Mutations in a minibinder against a bacterial DapH/DapD/GlmU-related protein

The target was a bacterial DapH/DapD/GlmU-related protein with this sequence: MKRGCTILDAAPITIGDNCLLASGVVISTAGHPLDPVERAKGEEFAQAITIGNDVWFGANVTVCPGVTIGDNVVVGAGSVVVKDLPANSVCVGSPAKPIRYLQDGERKP

The starting design was a 92-residue minibinder with this sequence: SNFNINNMSLESAVDIMLDMVEYYAKEGQLKSEEGVNELTSALEDLKDGKISISEADDRLFDLYEKYGEDNEMYALAVEEFLDMLDVLKRNQ

This is the structural model for those sequences.
């Protein structure tokens, strides 16, 4: 079901406070080896995921095994997070990369 | 204190949305130049105070209907922005 979020925690997943997950977000600690021979064995490959505070996930974002996402990060819709994302950033794409950094002076009037 | 999108000014949050539109458009993900221009115009009008958040919601919903049925990424981007606007409304 495309609107639900999926969390596959074969290894630990830590999610900080005030995070928002839009429809279809997948956070998976489980993957398969890239080697076809090892993949055919059906070996589970799990690495922990750590997500900081104040992280916004757009719709259909996928977070891959072993990733650390810092505090105060926006991950744009459709992004695939395969590497760590720096704190205080807006990251988009497949693979997700920073396109803008958030600054301390950005507050409500 | 925590710095997060829920604490950002409307102007700053809209600048983030505009940067995301620019990225999606440059990657060819939004497909329609007219759709990109109308989405950008709505966000710019909101940033400039020409329309309210509620008026921006209405315009973005219309754009979702106009361009989103045939372009999944356009629909997802507009849904993402509508969610961001809802968060900004709740924090006012």
């Amino acid at each position: 079901m495309k609107r639900g979020c999926t969390i596959l925690d074969a290894a630990p997943i830590t999610i900080g406070d005030n995070c928002l997950l839009a429809s279809g977000v997948v956070i998976s600690t489980a993957g398969h080896p890239l080697d076809p021979v090892e993949r055919a064995k059906g070996e589970e490959f799990a690495q922990a995921i750590t997500i900081g505070n104040d992280v916004w996930f757009g719709a259909n974002v996928t977070v891959c095994p072993g990733v650390t996402i810092g505090d105060n990060v926006v991950v744009g819709a459709g992004s695939v997070v395969v590497k760590d994302l720096p704190a205080n950033s807006v990251c988009v794409g497949s693979p997700a990369k920073p396109i803008r950094y958030l600054q301390d002076g950005e507050r409500k009037p | 204190s925590n710095f997060n999108i829920n604490n950002m000014s409307l102007e700053s949050a809209v600048d983030i949305m505009l940067d995301m539109v620019e990225y999606y458009a440059k990657e060819g993900q939004l497909k329609s130049e007219e759709g990109v221009n109308e989405l950008t115009s709505a966000l710019e009008d909101l940033k400039d105070g020409k329309i309210s958040i509620s008026e921006a919601d209405d315009r973005l919903f219309d754009l979702y209907e106009k361009y989103g049925e045939d372009n999944e990424m356009y629909a997802l981007a507009v849904e993402e922005f509508l969610d961001m606007l809802d968060v900004l409304k709740r924090n006012q």

All structures and changes in binding described here were predicted by computation, and none was measured.

The first design changed Phe3 to Tyr in the binder's N-terminal loop. Were this mutation adopted, the prediction ran, the target would be held about equally tightly. Phenylalanine had rested against the target's Asn72, Leu102, Gln103, Asp104 and Glu106, whereas tyrosine lay against Asp104, Gly105 and Arg107. Both made a backbone hydrogen bond to Asn72. The added hydroxyl seemed to rearrange the contacts without improving them, and the starting sequence remained the working design.

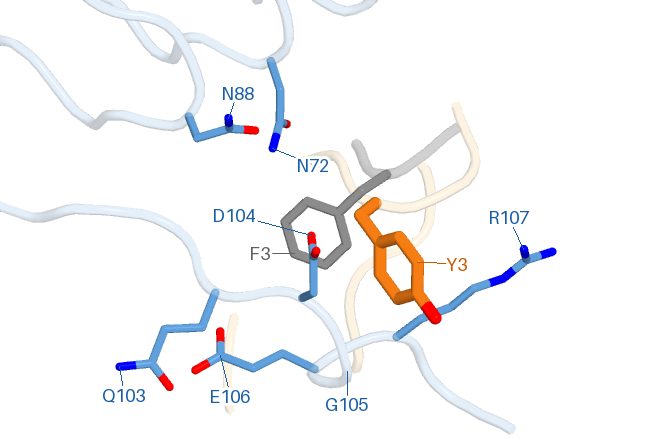
Phe3 to Tyr, with the old side chain in gray, the new one in orange, and target residues including Asn72, Asp104 and Arg107 in blue. The close-ups each come from a single predicted structure, whose polar contacts are dashed; the text counts only contacts that most of the models share.

Changing Phe3 to Ile and Ser12 to Thr probably left the binder gripping more tightly, according to the model. Ile3 kept the backbone bond to the target's Asn72 and lay against Gln103 and Asp104, while position 12, in the first helix, lost its contact with Glu106. The binder's Ser1 gained a main-chain hydrogen bond with the target's Asp104, and its Asn2 bonded to the target's Asn88, although its Asn4 and Met8 lost contacts. A smaller residue at position 3 may have let the chain end settle, but neither mutation was tested alone. Both entered the working design.

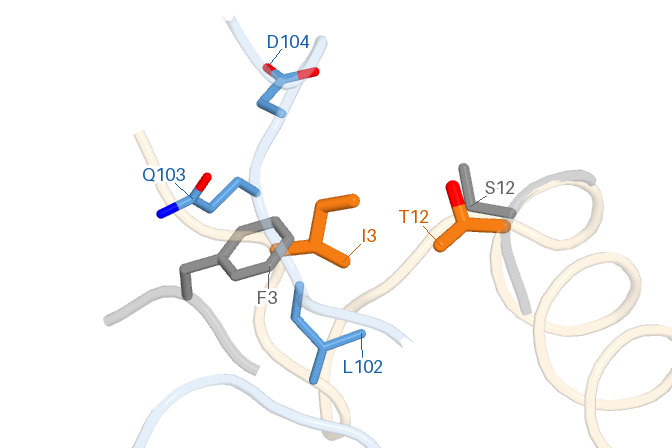
Phe3 to Ile and Ser12 to Thr, with the old binder laid onto the new pose and the target's Leu102, Gln103 and Asp104 shown.

Binding after the mutation of Asn6 to Arg was predicted to be about the same. This loop asparagine had donated hydrogen bonds to the target's Asp54 and the backbone of Asn18. Arginine kept the Asn18 bond and leaned on that residue, but formed no salt bridge with Asp54 despite its charge. The new bonds from the binder's Ser1 and Asn2 also disappeared. Asn6 was retained.

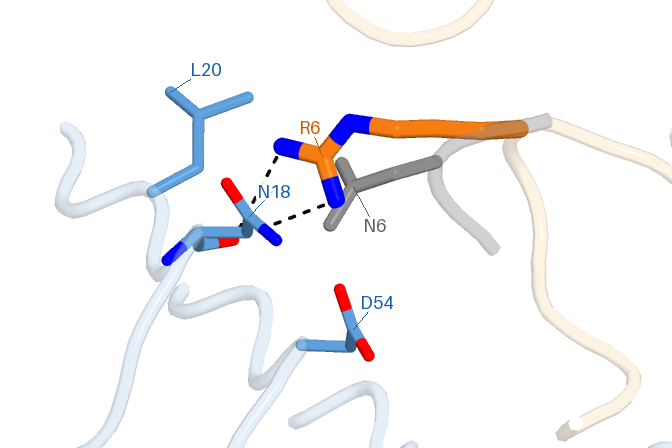
Asn6 to Arg beside the target's Asn18, Leu20 and Asp54.

Once Leu88 to Asn was introduced in the binder's fourth helix, the computed interaction strengthened. Neither side chain touched the target consistently. A hydrogen bond appeared elsewhere, between the binder's Glu72 and the target's Asn60, so the effect may have been indirect, though the contacts did not establish a cause. The mutation was carried forward.

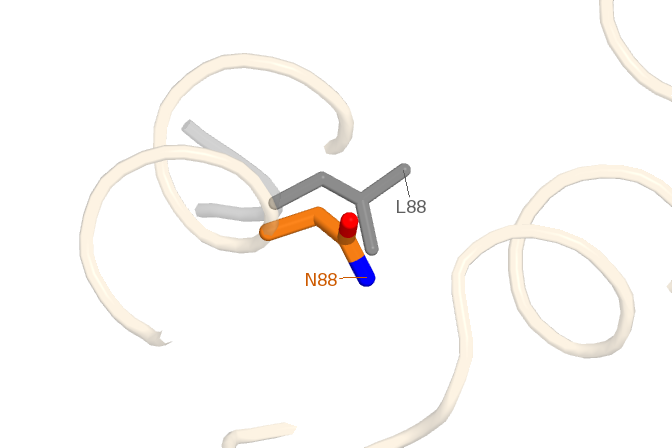
Leu88 to Asn in the binder, with no target residue near enough to be drawn.

With Tyr23 to Lys and Leu76 to Phe, predicted binding held roughly steady. Tyr23, in the first helix, had covered the target's Val92, Gly93 and Ile99. Lysine still reached Val92 and Ile99, presumably through the hydrocarbon part of its side chain. In the fourth helix, Phe76 added the target's Ala59 to leucine's contact with Asn60, while the bond from the binder's Glu72 was lost. Neither mutation was kept.

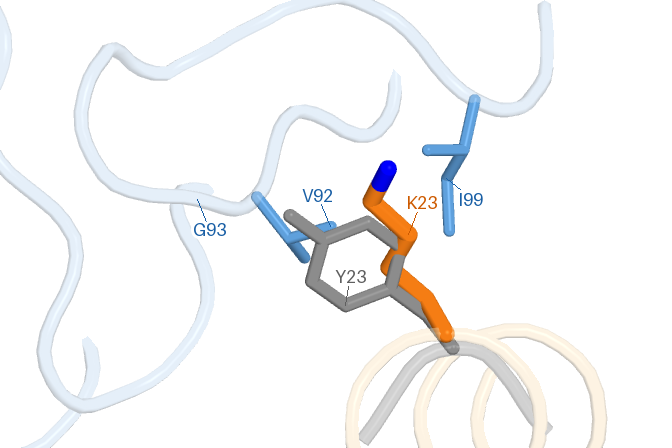
Tyr23 to Lys beside the target's Val92, Gly93 and Ile99.

When Ser1 to Tyr and Leu76 to Ile were assessed, the binder was predicted to underperform the working design. Tyr1 preserved the main-chain bond with the target's Asp104 and reached Lys108, but gave up serine's side-chain bond to Asp104. Ile76 touched the target's Ala59 and Ala77 as well as Asn60. The lost bond could have been responsible, as could a beta-branched residue within a helix. Both mutations were dropped.

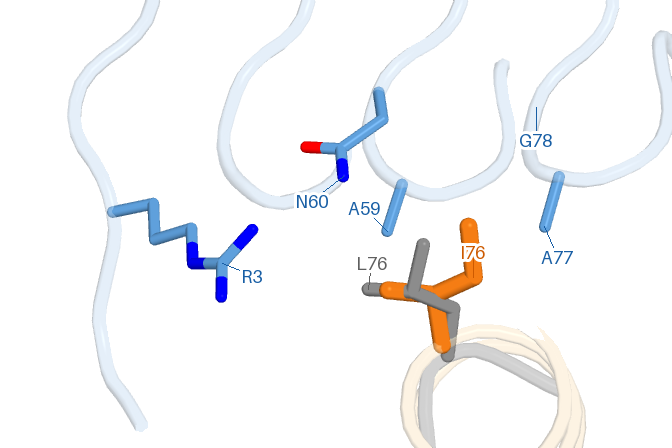
Leu76 to Ile among target residues including Ala59, Asn60 and Ala77.

Were Asn2 to His and Asn4 to Ser adopted, the target was expected to be held about as tightly as before. In the N-terminal loop, histidine reproduced asparagine's hydrogen bond to the target's Asn88 and also met Gln103. Position 4 only grazed the target with either side chain, so these polar exchanges appeared to preserve what mattered. The working design was unchanged.

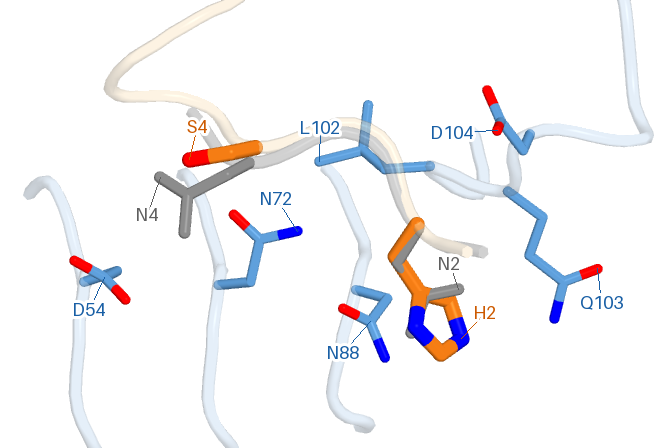
Asn2 to His and Asn4 to Ser near the target's Asp54, Asn72, Asn88 and Gln103.

Shortening Ile16 to Val probably left modelled binding about as tight. From the first helix, isoleucine had spanned the target's Val90, Arg100 and Leu102, while valine, one carbon smaller, reached only Val90. The outer contacts apparently contributed little, but Ile16 stayed.

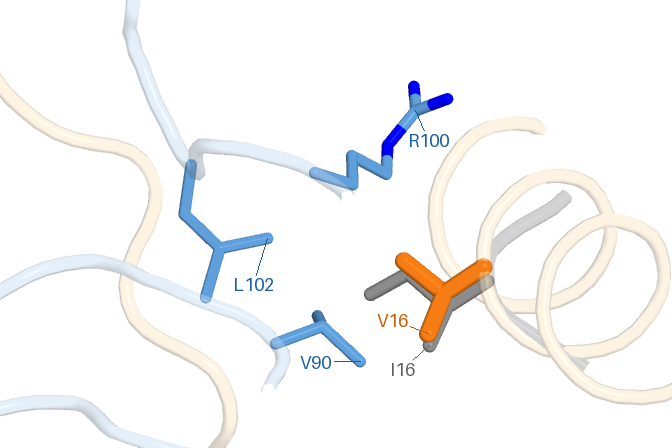
Ile16 to Val facing the target's Val90, Arg100 and Leu102.

Binding after Tyr23 to Phe and Leu76 to Gln was computed to be much the same. Phenylalanine covered the target's Val92, Gly93 and Ile99 just as tyrosine had, suggesting that the hydroxyl was dispensable. Gln76 lay against the target's Ala59 and Asn60, a site that seemed to accept polar as well as nonpolar residues. Neither mutation was taken up.

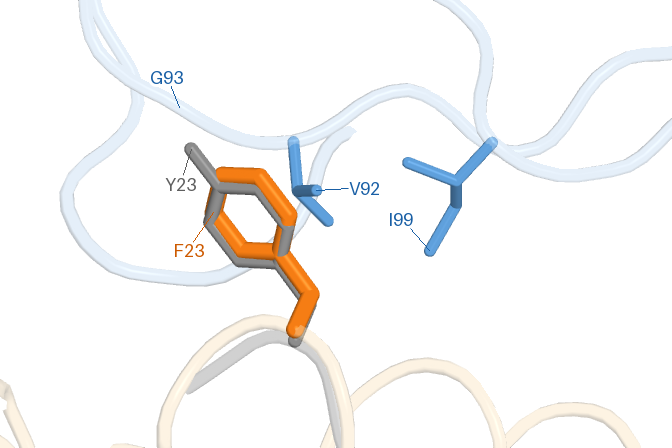
Tyr23 to Phe with the target's Val92, Gly93 and Ile99.

Once Ile5 to Val was introduced, the predicted interaction persisted nearly unaltered. The smaller loop residue lost the target's Val55 but still touched Asp54, Asn72 and Val74, and kept its backbone bond to Asn72. Either branched side chain seemed adequate here, and the working design kept isoleucine.

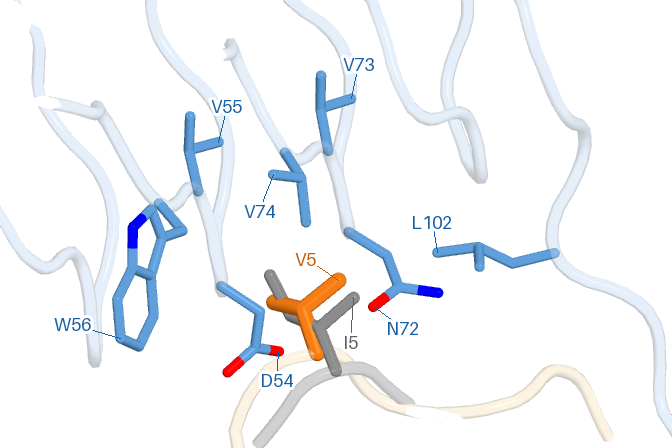
Ile5 to Val among target residues including Asp54, Val55, Asn72 and Val74.

With Ile3 to Met and Glu79 to Phe, modelled binding weakened. In the working design, Ile3 by now shared a main-chain hydrogen bond with the target's Leu102. Methionine still touched Leu102 but lost that bond. The binder's Ser1 also lost its main-chain bond with the target's Asp104, and the binder's Ile5 fitted less closely. In the fourth helix, Phe79 gave up glutamate's bond to the target's Ser23 and found no lasting partner. A loosened N-terminal loop was a plausible cause, though the two effects were not separated. Both mutations were discarded.

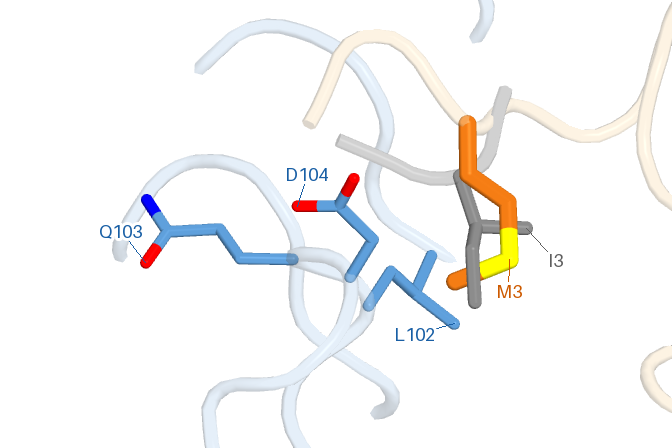
Ile3 to Met alongside the target's Leu102, Gln103 and Asp104.

When Glu79 to Gln was assessed alone, the binder was predicted to perform like the working design. Glutamine merely brushed the target's Lys2 and Ser23, without the hydrogen bond to the latter. That bond had also vanished in several earlier designs of similar standing, which suggested it was worth little. Glu79 remained.

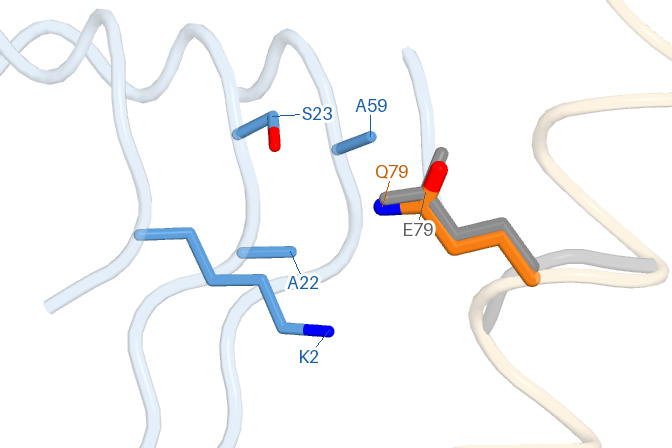
Glu79 to Gln near the target's Lys2, Ala22, Ser23 and Ala59.

Were Asp19 to Glu and Glu80 to Gln adopted, the model indicated, the target would be held more tightly. In the first helix, the longer Glu19 kept the salt bridge to the target's Arg100 and also lay against that residue. In the fourth helix, Gln80 kept a hydrogen bond to the target's backbone at Ala77, added another at Val75, and settled against Gly58 and Gly76. An amide can both donate and accept hydrogen bonds, so it may suit exposed backbone better than a carboxylate, which only accepts. The binder's Tyr24 and Glu79 lost their bonds to the target. Neither mutation could be credited alone, and both joined the working design.

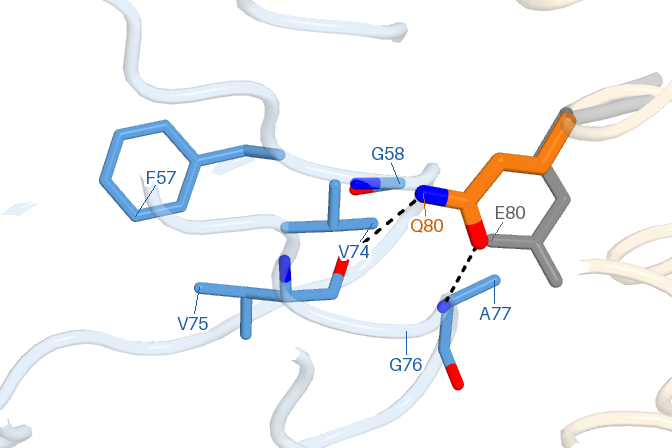
Glu80 to Gln among target residues including Gly58, Val75, Gly76 and Ala77.

Combining Asn6 to Arg with Met73 to Gln probably left computed affinity about where it was. Arg6 again held the target's Asn18, but gave up asparagine's bonds to Asp54 and Trp56, and main-chain bonds from the binder's Ser1 and Ile3 were lost. In the fourth helix, Gln73 replaced methionine's nonpolar contact with the target's Ala77 by a hydrogen bond to its backbone. Gains may have offset losses, and neither mutation was kept.

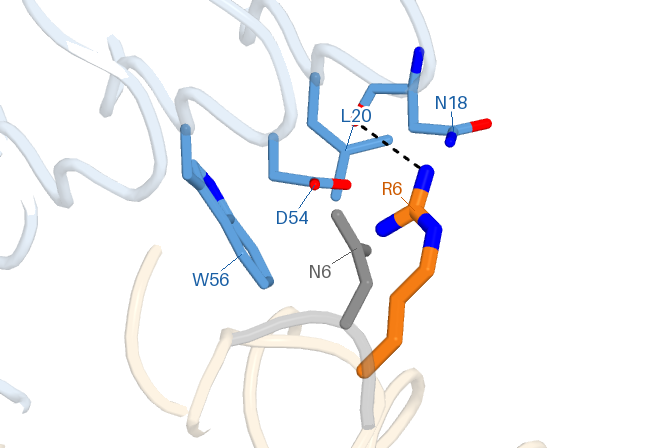
Asn6 to Arg with the target's Asn18, Leu20, Asp54 and Trp56.

Binding after Asn2 to His, now on its own, was predicted to be about the same. Asparagine had rested on the target's Asn88, and the larger ring extended to Leu102 and Gln103. The added surface seemed to count for little, and Asn2 stayed.

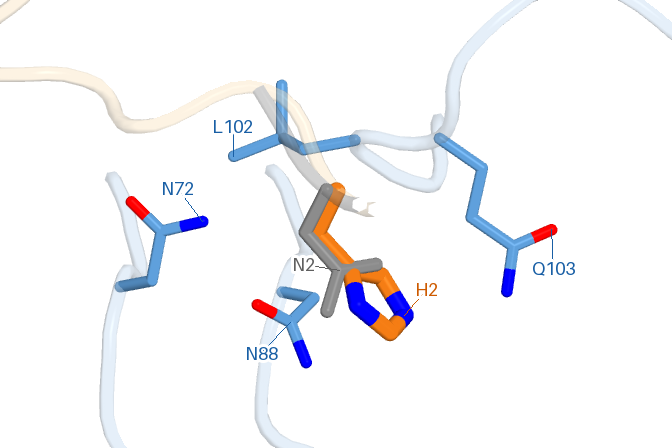
Asn2 to His near the target's Asn72, Asn88, Leu102 and Gln103.

Once Tyr24 to Glu and Glu79 to Arg were introduced, the modelled interaction weakened. Tyr24, in the first helix, had lain against the target's Val92, which glutamate scarcely reached. Arg79 made a hydrogen bond to the target's Ser23, but the binder's Met8, Tyr23 and Met73 lost contact with the target's Trp56, Gly93 and Ala77, respectively. Replacing a ring with a charge beside a nonpolar patch may have been costly, although the arginine could also have contributed. The pair was set aside.

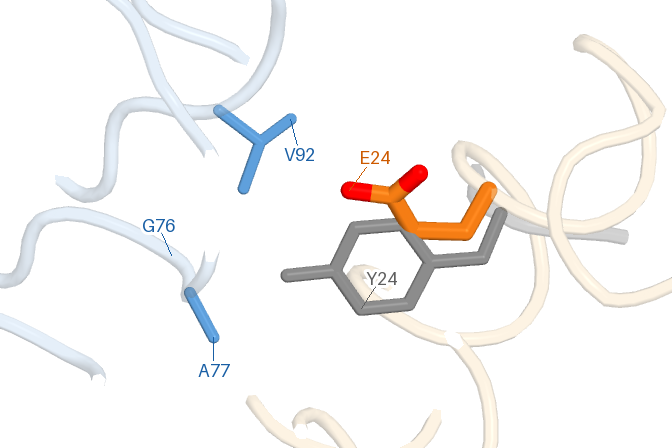
Tyr24 to Glu beside the target's Gly76, Ala77 and Val92.

When Asn4 to Glu and Asp15 to Arg were assessed, the binder was predicted to fall short of the working design. Asn4 had only skimmed the target's Asp54 and Asn72, and Asp15, in the first helix, had skimmed Arg100. Neither replacement made a persistent contact, so the contacts explained little. Repulsion was possible, since Glu4 shared the charge of the target's Asp54, and Arg15 that of its Arg100. Neither was retained.

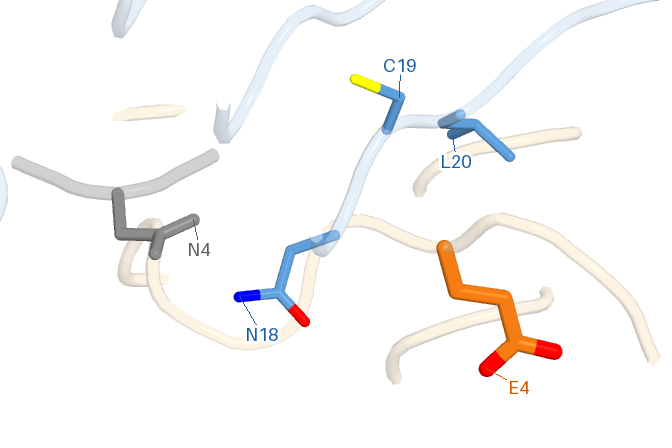
Asn4 to Glu, with the old binder laid onto the new pose and the target's Asn18, Cys19 and Leu20 shown.

The best design overall carried Phe3 to Ile, Ser12 to Thr, Asp19 to Glu, Glu80 to Gln and Leu88 to Asn. It was predicted to bind far better than the starting design, and its interface was modelled with confidence.

Its sequence was: SNININNMSLETAVDIMLEMVEYYAKEGQLKSEEGVNELTSALEDLKDGKISISEADDRLFDLYEKYGEDNEMYALAVEQFLDMLDVNKRNQ

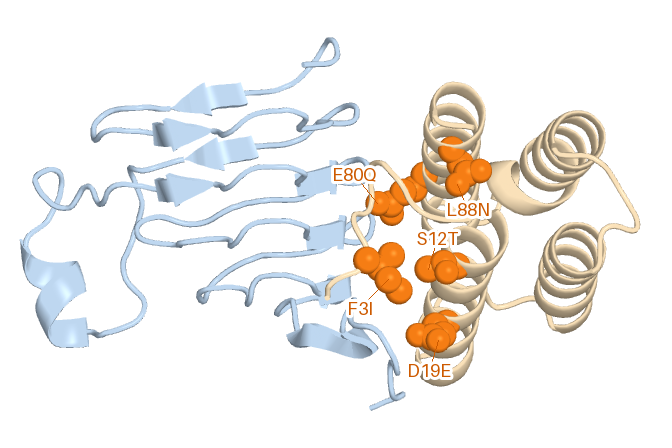
The whole final complex, with the target in pale blue, the binder in pale orange, and side chains that differ from the start as orange spheres.

The predictions favored a binder whose N-terminal loop lay closely along the target, with backbone hydrogen bonds from Ser1, Ile3 and Ile5 to the target's Asp104, Leu102 and Asn72. That arrangement went with a small hydrogen-bonding residue at position 1, isoleucine at position 3, and isoleucine or valine at position 5. In the first helix, they favored nonpolar surface at positions 16, 20, 23 and 24 over the target's Val90, Val92 and Ile99, with glutamate at position 19 facing Arg100. In the fourth helix, they favored glutamine at position 80 against the target's backbone at Val75 and Ala77, and asparagine over leucine at the noncontacting position 88. The binder's Met8, Met84 and Val87 covered the target's Trp56, and its Asp83 paired with the target's Lys2, though none of these was varied.

Extra contacts from binder positions 2 and 76 brought no evident predicted gain, and the bond from position 79 appeared dispensable. The changes to avoid were less certain, because every unfavorable design carried two mutations. Taken together, those predictions argued against loosening the hydrogen bonds of the N-terminal loop, trading the ring at position 24 for a charge, and placing like charges near the target's Asp54 and Arg100.